The starting design is a 63-residue minibinder that lays two helices against Hcp, the tube protein of a type VI secretion system, from Roseomonas. All structures and binding outcomes described here come from computer prediction, not from measurement.

Target sequence: MPILLVIAGVTGNCAIAGYEDWLALNDFSWGGTRGTLQQRTAENRSISTLAVAPQLRAIKLSRESDDLTPDLWTLMLSMSKKWMEVIWLRTGTDGPTPYLKLTLENALITSMGEAAEGGSPVETITITYEKLTLTVINVGNDFGGAQDVVTYDLPGARRA

Starting binder: SIAQLEHDMRAPFNVAGTFYELLAERKAEDPGSKELDESLAKMDRIMGKLRNFYEMPKREILN

On the binder's first helix, Val15, Phe19 and Leu22 surround target Trp30, with Phe19 also reaching across several strands of the target. Binder Glu21 and Glu25 pair with target Arg57. On the second helix, Met43 and Ile46 cover target Leu134 and Val136 respectively, and Lys49 pairs with target Asp148. Each design below alters the current lead, initially this starting binder, and is judged against it.

The first design carries E6T, E25H and I46V. Glu6 has no lasting contact, Glu25 forms salt bridges with target Arg34 and Arg57, and Ile46 rests on target Val136 and Asp148. Predicted binding is reduced, and the set is dropped. His25 loses both salt bridges, while Val46 keeps its partners with a smaller side chain. Either the missing charge or the thinner packing could be responsible.

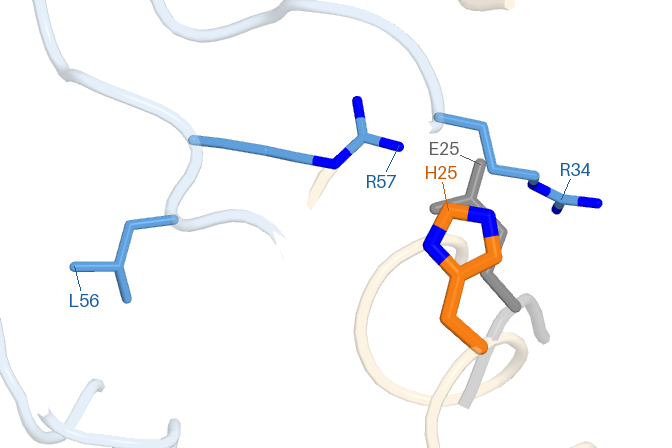
E25H near target Arg34 and Arg57, with the old side chain in gray, the new one in orange and target residues in blue. Here and below, any dashes link polar atoms that lie close in one sampled model; the text goes by what most predictions agree on, which may be fewer bonds.

Next come H7R, R10K and R26Q. Of the original residues only Arg26 engages the target, lying against Tyr152 and Pro155 and hydrogen bonding to the Asp153 backbone. The combination is predicted to be neutral and is not kept. Gln26 preserves all but the Pro155 contact, suggesting that this site needs no positive charge.

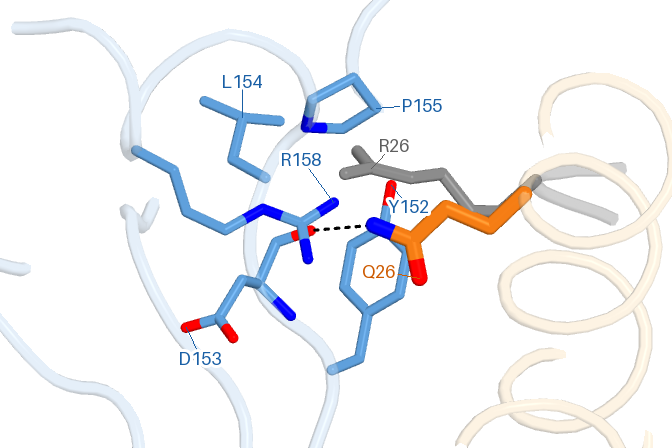
R26Q beside target Tyr152, Asp153 and Pro155.

Another design combines E6K, M9L, F19Y and K42N. Glu6 and Met9 are free of the target, Phe19 sits among target Trp30, Leu102, Leu132, Leu134, Val150 and Tyr152, and Lys42 touches target Val150 and the Val149 backbone. Computed binding goes down sharply, and no reliable complex emerges. Burying a tyrosine hydroxyl in that nonpolar site may be costly, though the other substitutions could contribute.

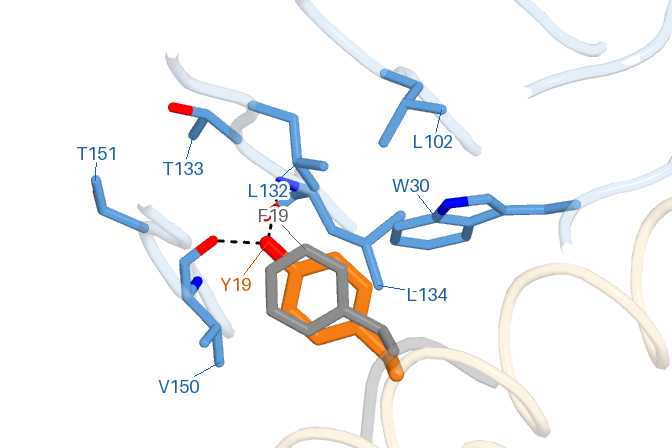
F19Y among target Trp30, Leu102, Leu132, Leu134 and Val150.

E6D, R10K, A16D and K42F replace two noncontacting residues, an alanine that grazes target Leu134, and the lysine on target Val150. The set is predicted to be strongly deleterious, leaving the binder's placement uncertain. Asp16 would bring a charge close to a hydrophobic surface, a plausible penalty that cannot be separated from the added bulk of Phe42.

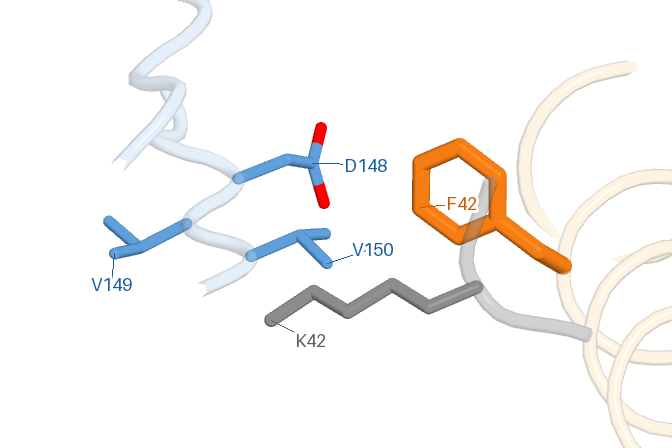
K42F, overlaid on the earlier pose, near target Asp148, Val149 and Val150.

F19M, R26Q and G32D alter the phenylalanine by target Trp30, the arginine on target Tyr152 and a loop glycine outside the interface. Predicted binding is essentially unchanged, so the lead stays. Met19 retains target Trp30, Leu132, Val150 and Tyr152 but gives up Leu102 and Leu134, while binder Thr18 gains a hydrogen bond to the Trp30 backbone. A flexible nonpolar chain can apparently stand in for the ring.

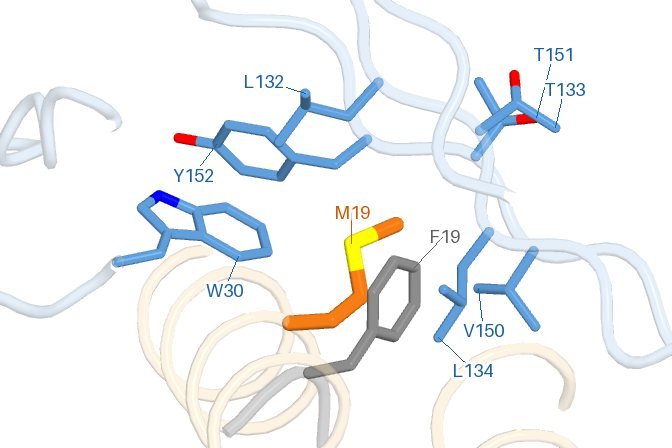
F19M with target Trp30, Leu132, Val150 and Tyr152.

In the design with E6I, L23W and R26V, the noncontacting Glu6 changes along with Leu23 and Arg26, which both lean on target Tyr152. Computed binding falls steeply, with no dependable pose. Tryptophan may crowd the tyrosine, and valine has no side-chain donor for the target's Asp153 backbone.

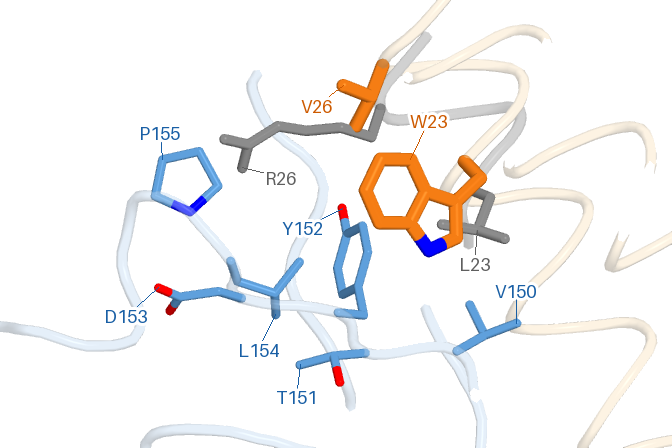
R26V and L23W around target Tyr152 and Asp153.

A11S and N14Q, at positions with no persistent target contact, are then joined with R26Q on target Tyr152. Predicted binding is improved, and this design becomes the current lead. In a shifted pose, Ser11 hydrogen bonds to target Trp88, and Gln14 lies against target Ser29 and bonds to the Trp30 backbone. Because R26Q appeared in two neutral designs, the new polar contacts are the likelier source of the gain.

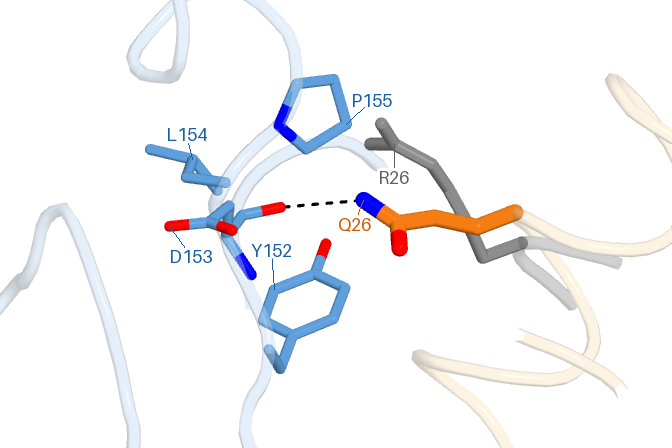
R26Q alongside target Tyr152, Asp153 and Pro155.

The new lead receives S11A, F19M, L22H and K49R. Ser11 bonds to target Trp88, Phe19 and Leu22 both contact target Trp30 and Tyr152, and Lys49 pairs with target Asp148. The effect is predicted to be strongly deleterious. Arg49 keeps the salt bridge, but Ala11 cannot make the hydrogen bond, the pose moves, and binder Leu23 leaves target Tyr152. His22 keeps leucine's neighbors, though its polar ring probably suits them less well.

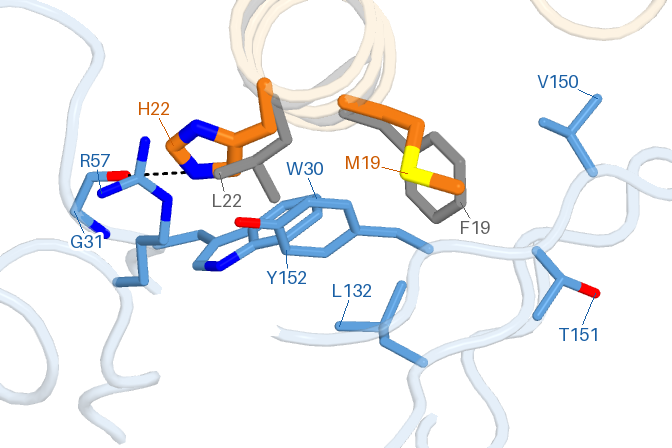
F19M and L22H near target Trp30, Arg57 and Tyr152.

S11N, E25V and K42I replace the serine on target Trp88, the glutamate paired with target Arg57 and the lysine on target Val150. Computed binding holds roughly level, and the lead is retained. The binder repositions: Asn11 only brushes Trp88, Val25 makes no contact, and Ile42 stays on Val150. Neither the Ser11 hydrogen bond nor the Glu25 salt bridge therefore seems indispensable.

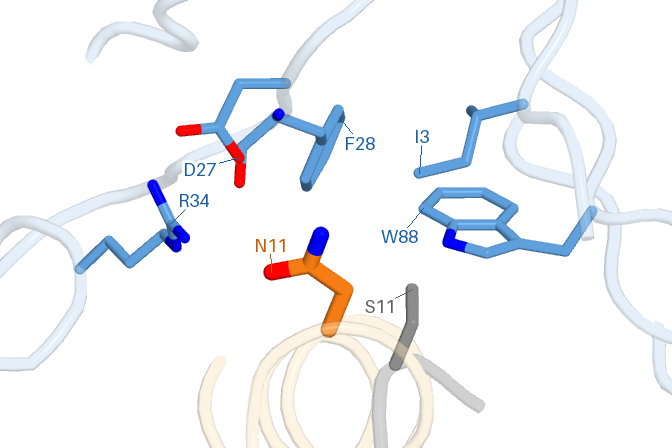
S11N near target Ile3, Asp27, Phe28 and Trp88.

The next substitutions are D8E, F19Y and E21R. In the lead, Asp8 bonds to the backbone of target Met1, Phe19 fills the site beside target Trp30, and Glu21 pairs with target Arg57. Predicted binding is greatly reduced, and no trustworthy arrangement is found. Arg21 would face a like charge, and Tyr19 again accompanies a steep loss, although neither is tested alone.

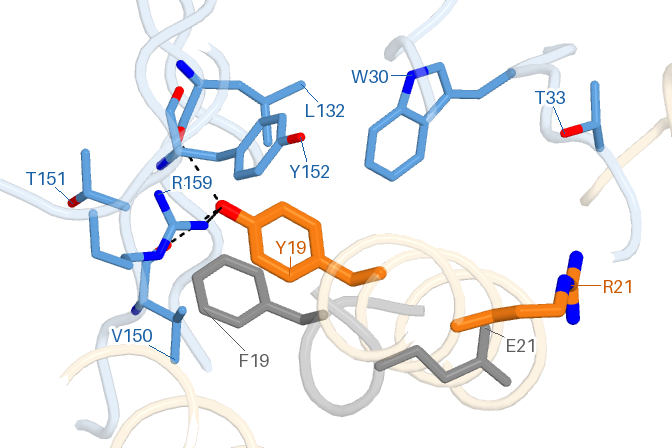
F19Y and E21R with target Trp30, Leu132 and Tyr152.

Q14S, L23M and K42D act on residues that touch target Ser29 and Trp30, Tyr152, and Val150, respectively. Computed binding drops markedly. The pose shifts and Met23 spans Val150 and Tyr152, but Ser14 loses the bond to the Trp30 backbone and Asp42 scarcely reaches Val150. Both shortened side chains may matter, and an acid could also be unwelcome near target Asp148.

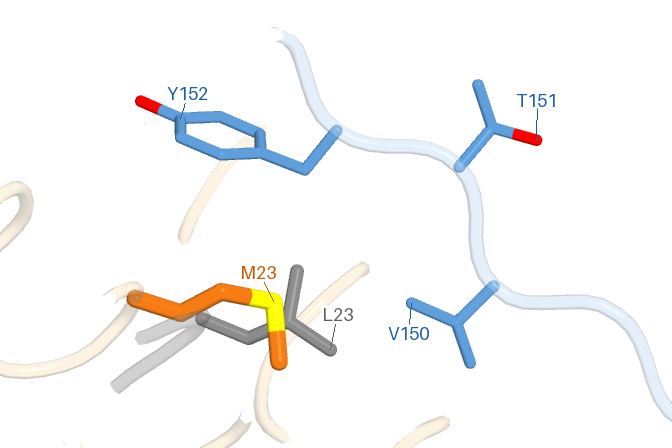
L23M beside target Val150, Thr151 and Tyr152.

On the second helix, K49F, L50Q and Y54I change the partner of target Asp148 and two residues resting on target Tyr99. Together they are predicted to be highly deleterious, and the complex is no longer well defined. Removing a salt bridge while weakening the nonpolar cover of Tyr99 may loosen this end of the interface.

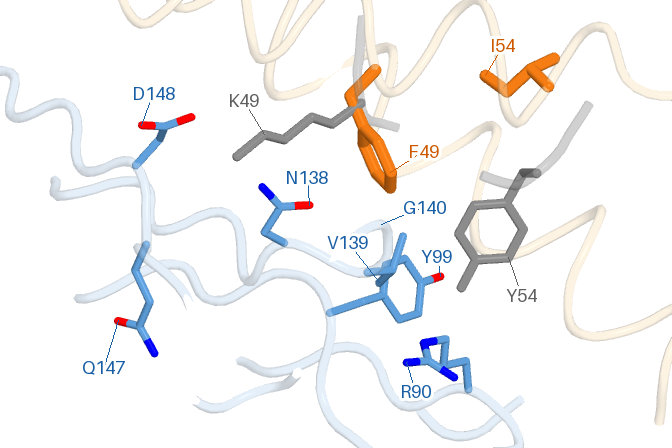
K49F and Y54I near target Arg90, Tyr99 and Asp148.

V15A is combined with D44E, G48A and P57Q. Val15 contacts target Phe28, Trp30, Trp88 and Leu100, whereas the other three, all in the second helix, make no steady contact. Computed binding goes up substantially, and all four substitutions pass into the current lead. Ala15 touches only Phe28 and Trp88, while binder Lys49 gains a bond to the target's Ala146 backbone and binder Phe53 reaches target Met1. The smaller side chain may let the binder settle, and replacing glycine and proline may steady the helix, but their shares are unresolved.

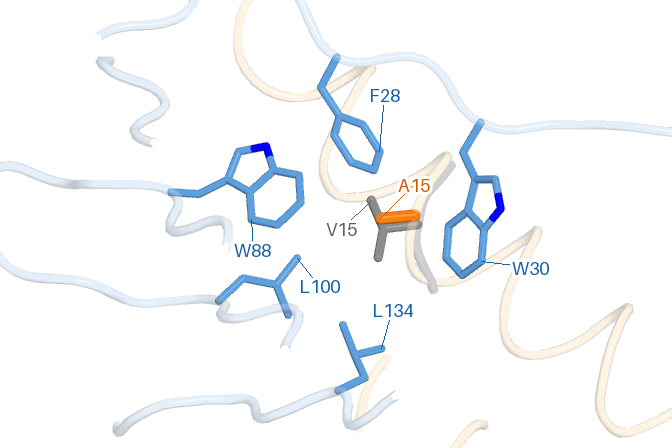
V15A among target Phe28, Trp30, Trp88 and Leu100.

From this lead come Q14L, T18F, L22Y and F53K. Gln14 and Thr18 bond to the backbone of target Trp30, Leu22 lies against that residue, and Phe53 contacts target Met1, Arg90, Tyr99 and Val139. Predicted binding is severely reduced, with no convincing docking. Likely causes include lost side-chain hydrogen bonds, crowding around Trp30 and a lysine placed near Arg90.

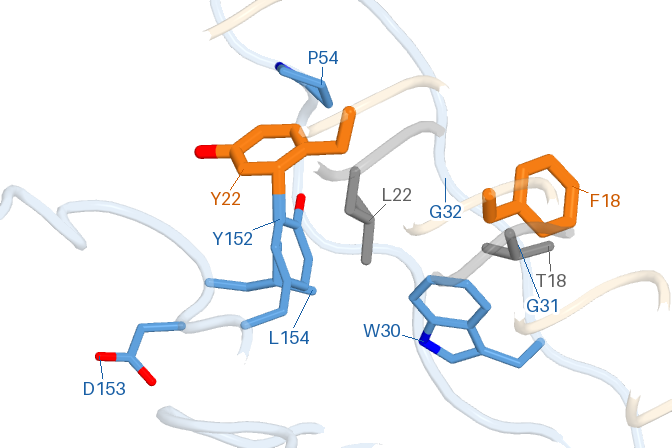
L22Y and T18F around target Trp30, Pro54 and Tyr152.

Q14N, L22M, L23Y and I46V alter two neighbors of target Trp30, the leucine on target Tyr152, and the isoleucine on target Leu134, Val136 and Asp148. Computed binding goes down. Met22 adds target Leu132, and Tyr23 bonds to the backbone of target Thr151 and Tyr152. However, Asn14 loses Ser29, binder Gln26 lets go of Asp153, and Val46 keeps only Val136. The added contacts apparently fail to offset these losses.

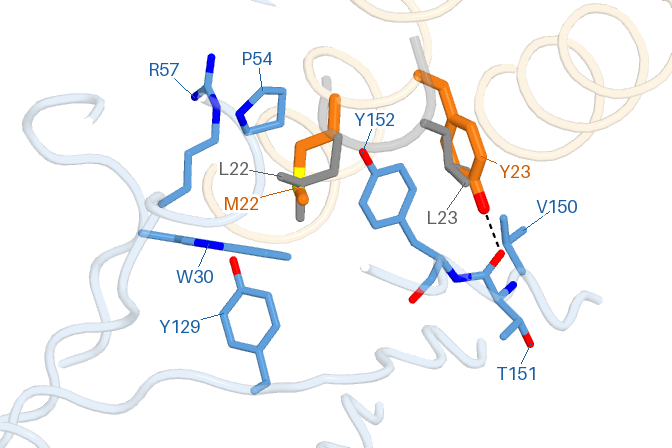
L22M and L23Y with target Trp30, Arg57, Val150 and Tyr152.

H7K, G17M and S39Q modify two noncontacting positions and a serine that just reaches target Val150. The design is predicted to be neutral and is not adopted. Gln39 settles on Val150 and hydrogen bonds to target Thr151, while binder Lys49 loses its bond to target Ala146, so gain and loss may cancel.

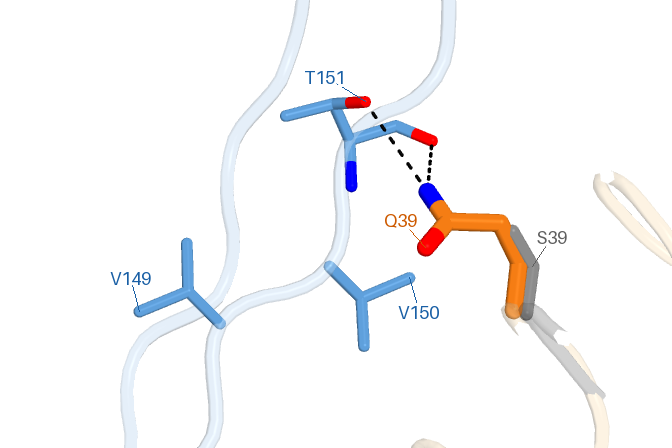
S39Q beside target Val149, Val150 and Thr151.

S11Q, A16F, E29A and F53I replace the serine on target Phe28 and Trp88, the alanine near target Leu134, a noncontacting glutamate, and the phenylalanine on target Tyr99. Computed binding goes down heavily, and the binder has no credible placement. Phe16 may be too large for the space, and Ile53 may cover its patch less fully than a ring.

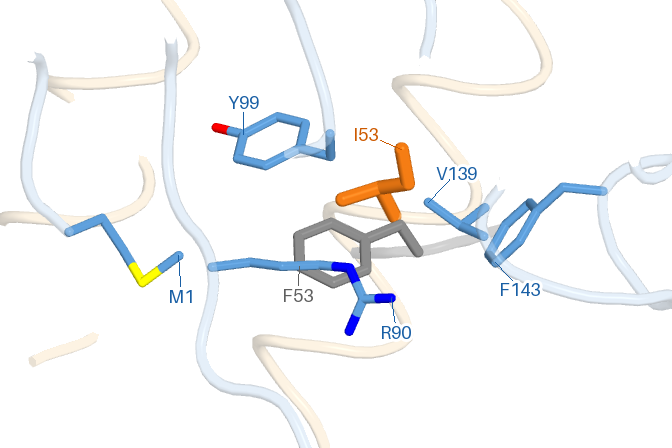
F53I near target Met1, Arg90, Tyr99 and Val139.

The best design overall thus carries A11S, N14Q and R26Q together with V15A, D44E, G48A and P57Q. Its modelled interface is confident, and its predicted binding is much improved over the start.

Final binder: SIAQLEHDMRSPFQAAGTFYELLAEQKAEDPGSKELDESLAKMERIMAKLRNFYEMQKREILN

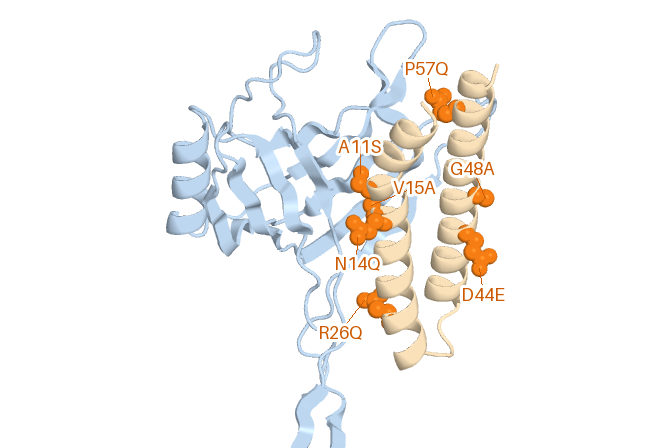
The final complex, with the target in pale blue, the binder in pale orange and side chains that differ from the start as orange spheres.

For this target, the predictions favor a nonpolar core around its Trp30 and Tyr152: binder Phe19, for which methionine can be tolerated, flanked by Leu22 and Leu23, with small alanines at 15 and 16. At the rim they favor Gln14 and Thr18 bonding to the target's Trp30 backbone, a small polar residue at 11, Glu21 facing target Arg57, and glutamine or arginine at 26. On the second helix, they favor Met43 and Ile46 over target Leu134 and Val136, Lys49 beside target Asp148, Leu50 and Phe53 on target Tyr99, and helix-forming residues away from the interface.

The predictions disfavor designs with tyrosine at 19, bulk or charge at 16, larger aromatic residues at 18, 22 or 23, a positive charge at 21, aspartate at 42 or valine at 46. Since every design changes several residues at once, these preferences remain inferences about individual positions.